Side-chain swaps in a nanobody against a BON domain protein

The target was a BON domain-containing protein from Planctomycetia, and the sequence used may be just one domain of it. Its site was a mostly helical surface, with acidic side chains alongside small nonpolar ones.

Target sequence: MKSTSSHQLTTLSRKASMKADSRNEITRAAREVLSASSVRELRFLRVDGNTSHLELTGRVGSYYHKQLAQETIRQVARGMQMVNRVQVTA

Starting nanobody (VHH): QVQLVESGGGLVQAEGSLRLSCLVSGDTISNFLIGWYRQAPGKQREFVARIVVETLRVYADSVRGRFTISKDNSKKTLYLQMGSLQPEDTAVYYCYLINEGDYWGQGTQVTVSS

Modelled complex:
């Protein structure tokens, strides 16, 4: 299945690629901040992103850690909607 | 409004060094996501390096150990110190700043001759 010509794809791809890079950068930065956290429970949480929001998933042992994860990535995710789906398991 | 202006590009011999600067003008927010991308002719743009929340520095594997990102908040300037340059580093280098909005510079050409 071919949707567009090679020339058109190159032009549209460059422009769309620059905007997608910005959203990918935010998602990657959120992952980096969590993986660099001094709090062990945050380091293994997962962040997935699309054009409209970041989704945080994984497991922690307390509501405190669930909220801390959200606050930890807020600095890099300003202006994006966050969905916190981290599970609290005892 | 935020504007980004790169400088410091040019022609350099392989194994040489070059320092890029990116002047950030306008009302800037601390703890930005700020960094560098590059694009070689006929290739997709690629990530080079970024500073996250003022302190965390991240590099692409292809430049780790050769490039150093830094910034001077008093001068509102982001830097990329490039060492051990190779012809494969030839590209237009763009600085970028992302917060609630996306800001990209116009780019500066780096050409590494063999």
């Amino acid at each position: 299945m071919k949707s567009t010509s090679s020339h058109q794809l190159t032009t549209l791809s460059r422009k769309a690629s620059m905007k997608a890079d910005s959203r990918n950068e935010i998602t990657r930065a959120a992952r980096e901040v969590l993986s660099a956290s001094s709090v062990r429970e945050l380091r293994f949480l997962r962040v997935d992103g699309n054009t409209s929001h970041l989704e945080l998933t994984g497991r922690v042992g307390s509501y405190y850690h669930k909220q801390l994860a959200q606050e930890t990535i807020r600095q890099v995710a300003r202006g994006m909607q966050m969905v916190n789906r981290v599970q609290v398991t005892a | 409004q935020v504007q980004l202006v790169e400088s410091g590009g040019g022609l350099v011999q392989a194994e040489g060094s070059l320092r890029l600067s990116c002047l950030v003008s306008g009302d800037t927010i601390s703890n930005f996501l700020i960094g560098w991308y590059r694009q070689a002719p006929g290739k997709q743009r690629e990530f080079v390096a970024r500073i996250v929340v003022e302190t965390l520095r991240v590099y692409a594997d292809s430049v780790r150990g050769r490039f150093t990102i830094s910034k001077d908040n008093s001068k509102k300037t982001l830097y990329l110190q490039m060492g051990s340059l190779q012809p494969e580093d030839t590209a237009v280098y763009y600085c970028y700043l992302i917060n609630e909005g996306d800001y990209w510079g116009q780019g500066t050409q780096v050409t590494v001759s063999s």

The site comprised a helical stretch from D21 to A36, another from T72 to V76, and loop residues R78 and G79. Numbering runs sequentially along each chain, with no antibody scheme. All structures and binding effects here were predicted by computation, not measured in a laboratory. Each candidate was made from the best design so far, called the baseline, and compared with it.

The first candidate carried I29E in the binder's CDR1, where isoleucine had no lasting contact with the target. Predicted affinity was lower, and the complex could not be modelled reliably. An added negative charge may not suit an acidic site, but the contacts did not explain the result.

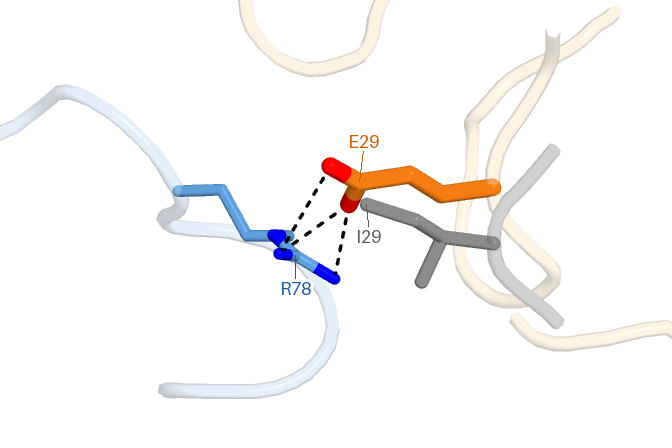
Binder swap I29E and target R78, with the old side chain in gray, the new one in orange and the target residue in blue. The close-ups each come from a single predicted structure, whose polar contacts are dashed; only those that persist from model to model count as bonds in the text.

In CDR2, V53Y replaced a valine that lay against target V33 and Q75. The calculation disfavored it and gave no dependable placement for the binder. Tyrosine's ring may have been too bulky for the space between the helical stretches.

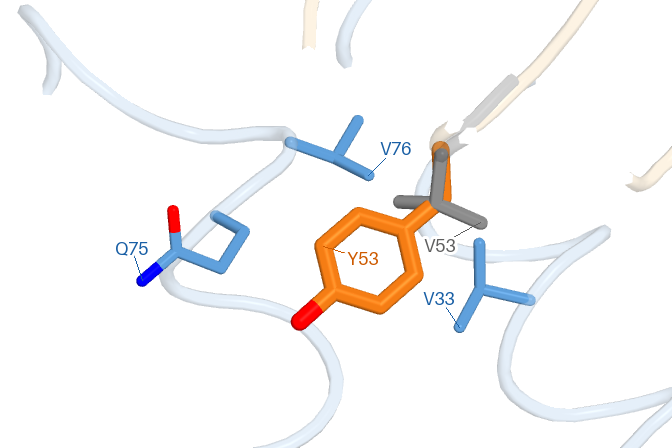
Binder swap V53Y, with target V33, Q75 and V76.

Y96D changed a CDR3 tyrosine that rested against target E25 and hydrogen-bonded to it. Computed binding went down, with no clear bound arrangement. Aspartate probably gave up the hydrogen bond while bringing a negative charge toward the glutamate.

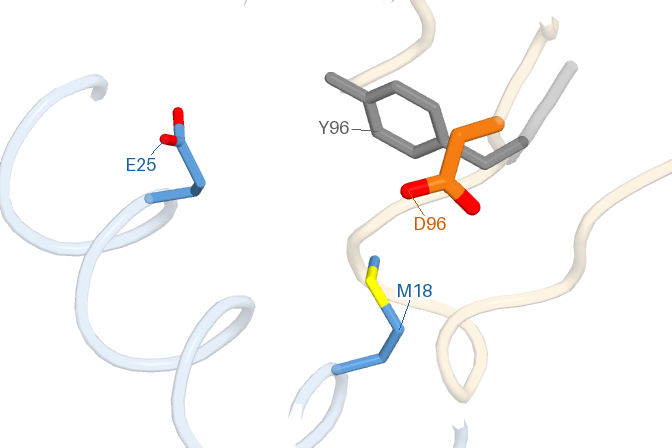
Binder swap Y96D, with target M18 and E25.

Also in CDR3, I98T altered an isoleucine that touched target S22, E25 and I26. The swap was predicted to weaken binding, and the new contacts were uncertain. Threonine branches like isoleucine but is smaller and more polar, so it likely covered this part of the helix less well.

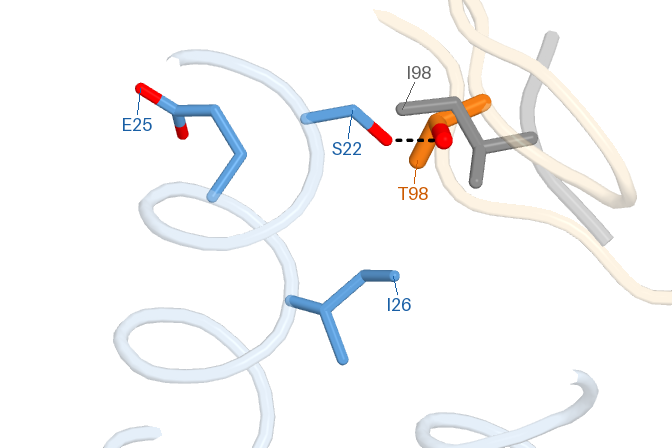
Binder swap I98T, with target S22, E25 and I26.

R50D reversed the charge of a CDR2 arginine that formed salt bridges with target E25 and E32, while lying near the target's positive R28. Predicted affinity was lower, and no trustworthy complex emerged. Any attraction to R28 was probably outweighed by placing an acid between the glutamates.

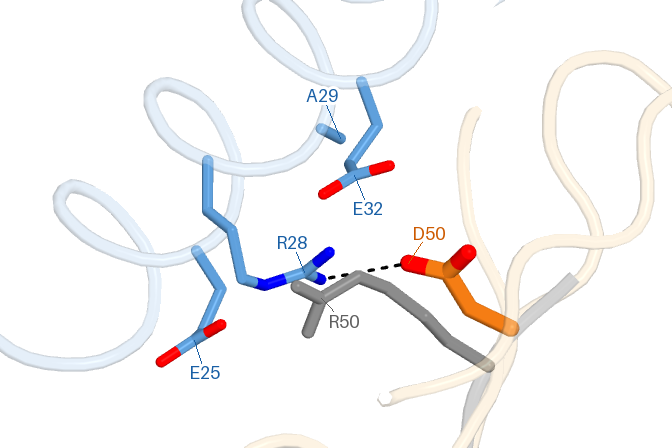
Binder swap R50D, with target E25, R28, A29 and E32.

R50K put lysine in place of the same arginine bridging target E25 and E32. This was predicted to be damaging, and the binder's position was left unresolved. Positive charge alone seemed insufficient: arginine's broad guanidinium group can engage separate carboxylates more readily than lysine's compact amine.

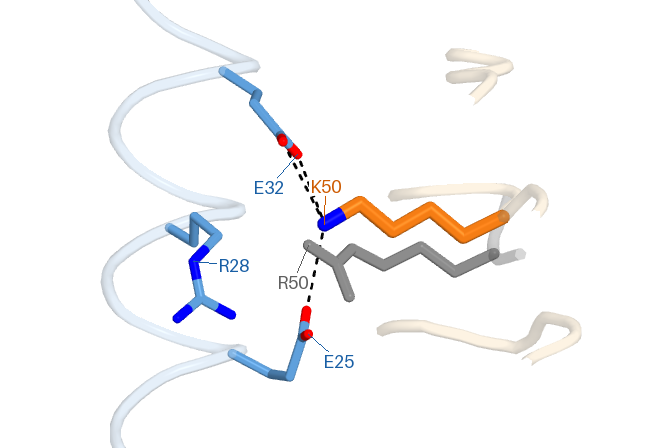
Binder swap R50K, with target E25, R28 and E32.

Back in CDR1, F32P replaced a phenylalanine that made no consistent target contact. Computed binding went up, and this candidate became the baseline. Proline made no consistent contact in this model either, so the interface offered no direct explanation. Its restricted backbone may have helped set the loop's shape.

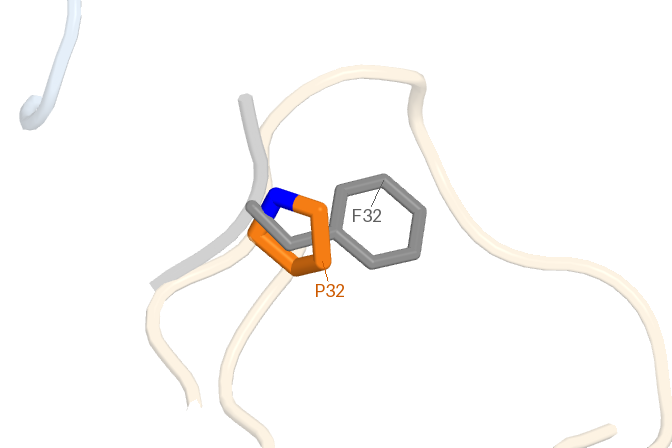
Binder swap F32P, with no target residue near enough to draw.

L56Y changed a CDR2 leucine that sat against target E32, V33 and A36. Predicted affinity was much lower, and the model did not settle on a reliable complex. Leucine probably fitted closely against the helix, leaving little room for a long, rigid ring.

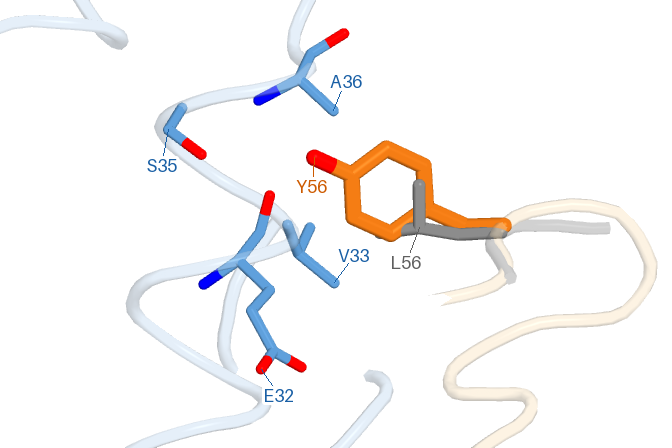
Binder swap L56Y, overlaid on the earlier design's pose, with target E32, V33, S35 and A36.

Nearby, V52F enlarged a binder valine that rested on target A29. The calculation strongly disfavored it, and the new contacts could not be established. A valine facing an alanine lets the backbones approach closely, and phenylalanine may have forced them apart.

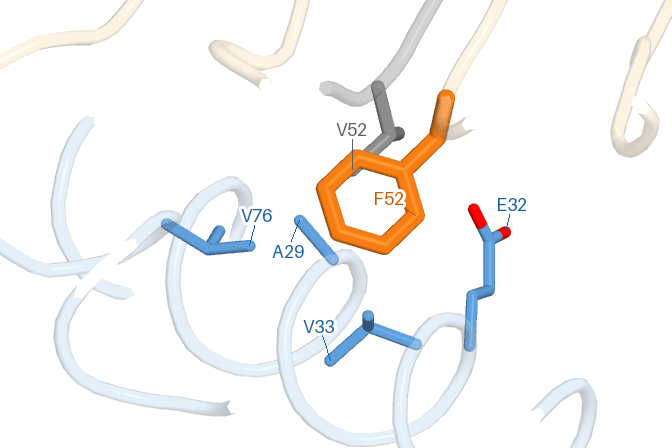
Binder swap V52F, with target A29, E32, V33 and V76.

Y96R replaced the CDR3 tyrosine that touched and hydrogen-bonded to target E25. It was predicted to strengthen binding and joined F32P in the baseline. Arginine formed a salt bridge with target D21. Meanwhile, binder I98 lost contact with target S22, and binder D102 came near the like-charged D21. The salt bridge apparently outweighed these costs, consistent with aspartate having been disfavored at position 96.

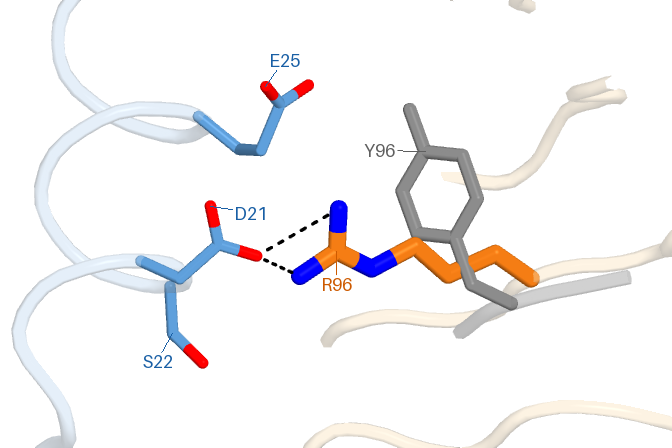
Binder swap Y96R, with target D21, S22 and E25.

V53F changed a CDR2 valine that, in this baseline, lay against target V76. Computed binding went down. Phenylalanine touched target Q75 instead, and binder L33 lost its contact with target E25. The ring may have been unable to settle where valine had, disturbing the packing elsewhere.

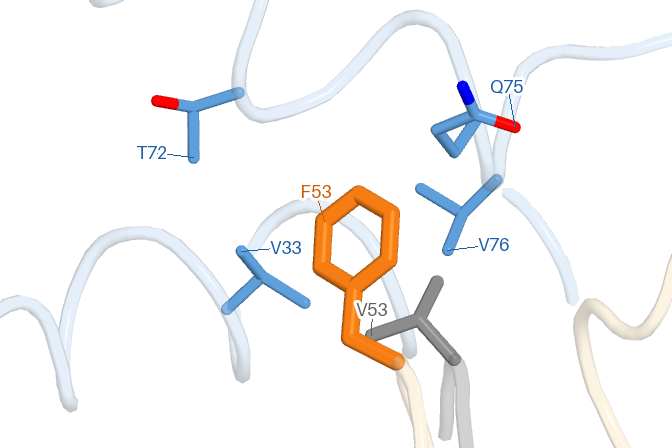
Binder swap V53F, with target V33, T72, Q75 and V76.

V53L exchanged that same valine, in contact with target V76, for leucine. Predicted affinity was higher, and the baseline became F32P+V53L+Y96R. Leucine kept the V76 contact and also reached target V33 and Q75. Its extra length and flexibility probably let it span the helical stretches without the bulk of a ring.

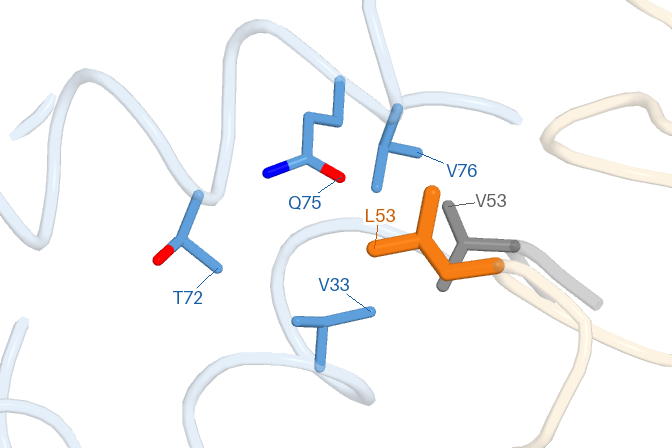
Binder swap V53L, with target V33, T72, Q75 and V76.

R96N put asparagine in place of the CDR3 arginine paired with target D21. The swap was predicted to be damaging. Asparagine had no persistent target contact, and the binder adopted a different pose. A short, neutral side chain presumably lacked both the reach and the charge to hold this end of the site.

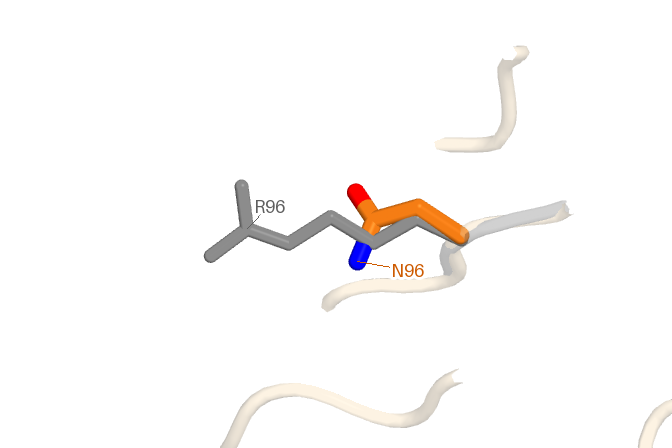
Binder swap R96N, with the old binder overlaid on the new pose and no target residue near enough to draw.

Further along CDR3, N99H changed an asparagine that only grazed target R78 and G79. Computed binding went down. Histidine just brushed R78, the binder shifted, and binder E100 lost its contact with R78. That displacement may have mattered more than the light contacts of position 99 itself.

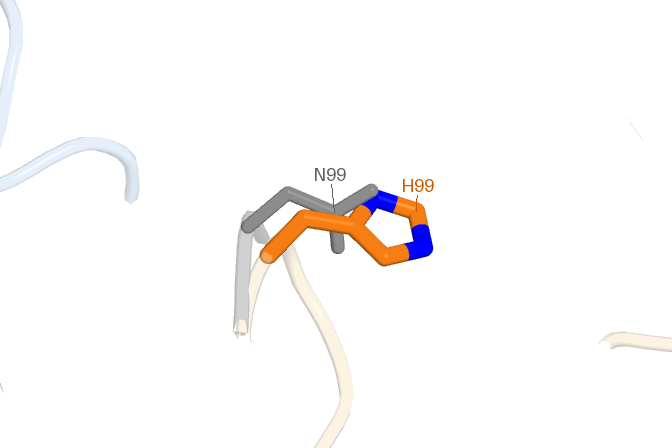
Binder swap N99H, with no target residue near enough to draw.

L53Y replaced the CDR2 leucine nestled against target V33, Q75 and V76. It was predicted to weaken binding greatly. Tyrosine retained only Q75, and binder E100 came away from target R78. As with phenylalanine, the ring seemed unable to fit against the target's valines.

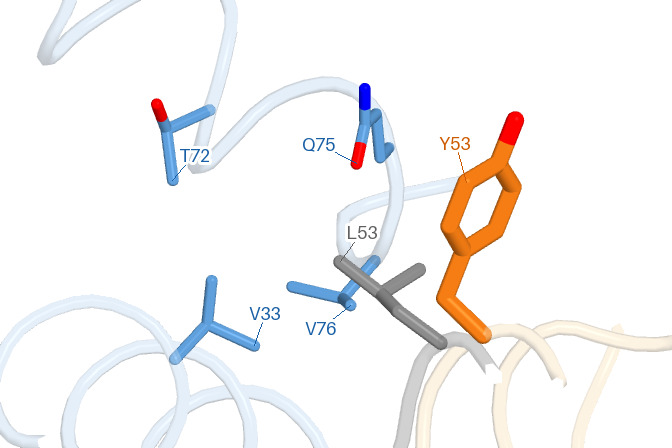
Binder swap L53Y, with target V33, T72, Q75 and V76.

I98D changed the CDR3 isoleucine lying on target E25 and I26. Computed binding went down sharply, with no reliable bound structure. Aspartate likely removed nonpolar packing, as threonine may have done, and also set a negative charge beside E25.

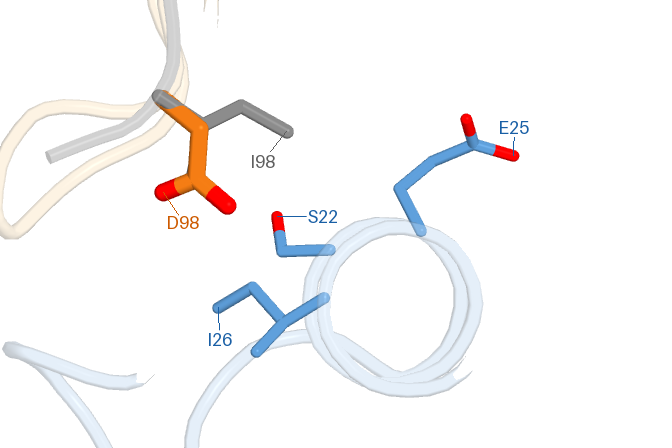
Binder swap I98D, overlaid on the earlier design's pose, with target S22, E25 and I26.

P32K replaced the CDR1 proline, which by this stage rested against target R78. The calculation disfavored the swap. Lysine made only glancing contact with R78, and binder E100 no longer lay against that arginine. A looser loop or repulsion between the positive side chains could have been responsible.

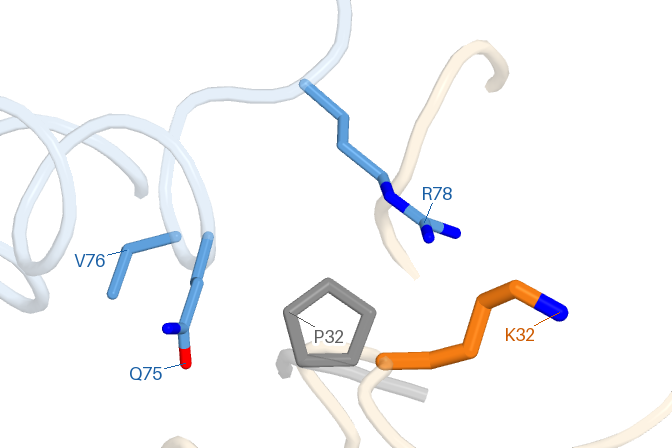
Binder swap P32K, with target Q75, V76 and R78.

V58L lengthened a CDR2 valine that touched target E32. Predicted affinity was lower, so valine stayed. Leucine touched the same glutamate and gained no other partner, leaving the difference unexplained by the contacts.

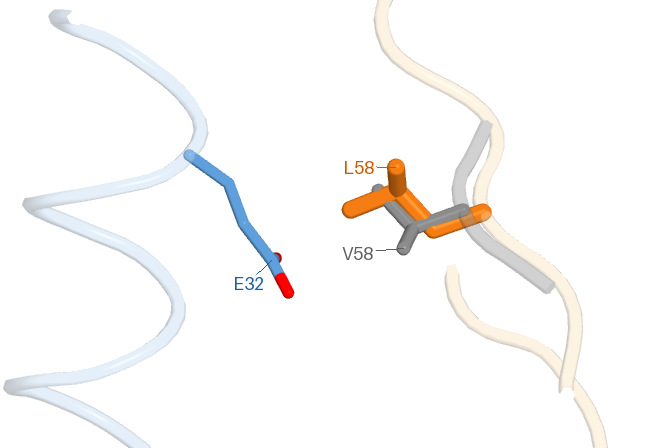
Binder swap V58L, with target E32.

The best design overall was F32P+V53L+Y96R. Its predicted affinity was much higher than that of the start, and its interface was modelled with confidence.

Final nanobody: QVQLVESGGGLVQAEGSLRLSCLVSGDTISNPLIGWYRQAPGKQREFVARIVLETLRVYADSVRGRFTISKDNSKKTLYLQMGSLQPEDTAVYYCRLINEGDYWGQGTQVTVSS

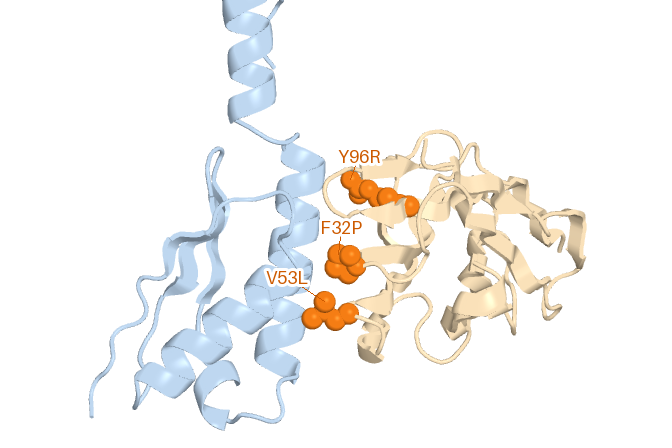
The whole final complex, with the target in pale blue, the binder in pale orange and side chains that differ from the start as orange spheres.

Against this target, the predictions favored arginines facing the acidic side of the helix. Binder R50 paired with target E25 and E32, where even lysine was disfavored, and binder R96 paired with target D21. Hydrogen bonds from binder Y37 to target E25 and from binder D102 to target S22 accompanied them, though no swap tested these.

The nonpolar contacts called for aliphatic side chains of matching size: binder V52 on target A29 and V33, L53 on target V33, Q75 and V76, L56 on target E32, V33 and A36, V58 on target E32, and I98 on target E25 and I26. The untested binder L33 also covered target I26 and A29. Toward the target loop, the calculation favored proline at binder position 32 and asparagine at 99, with binder E100 lying against target R78.

The predictions argued against aromatic rings at binder positions 52, 53 and 56, acids at 29, 50, 96 and 98, and small polar replacements at 96 and 98. They favored a binder that met the acids with arginine and covered the neighboring helical surface with closely fitting valine, leucine and isoleucine.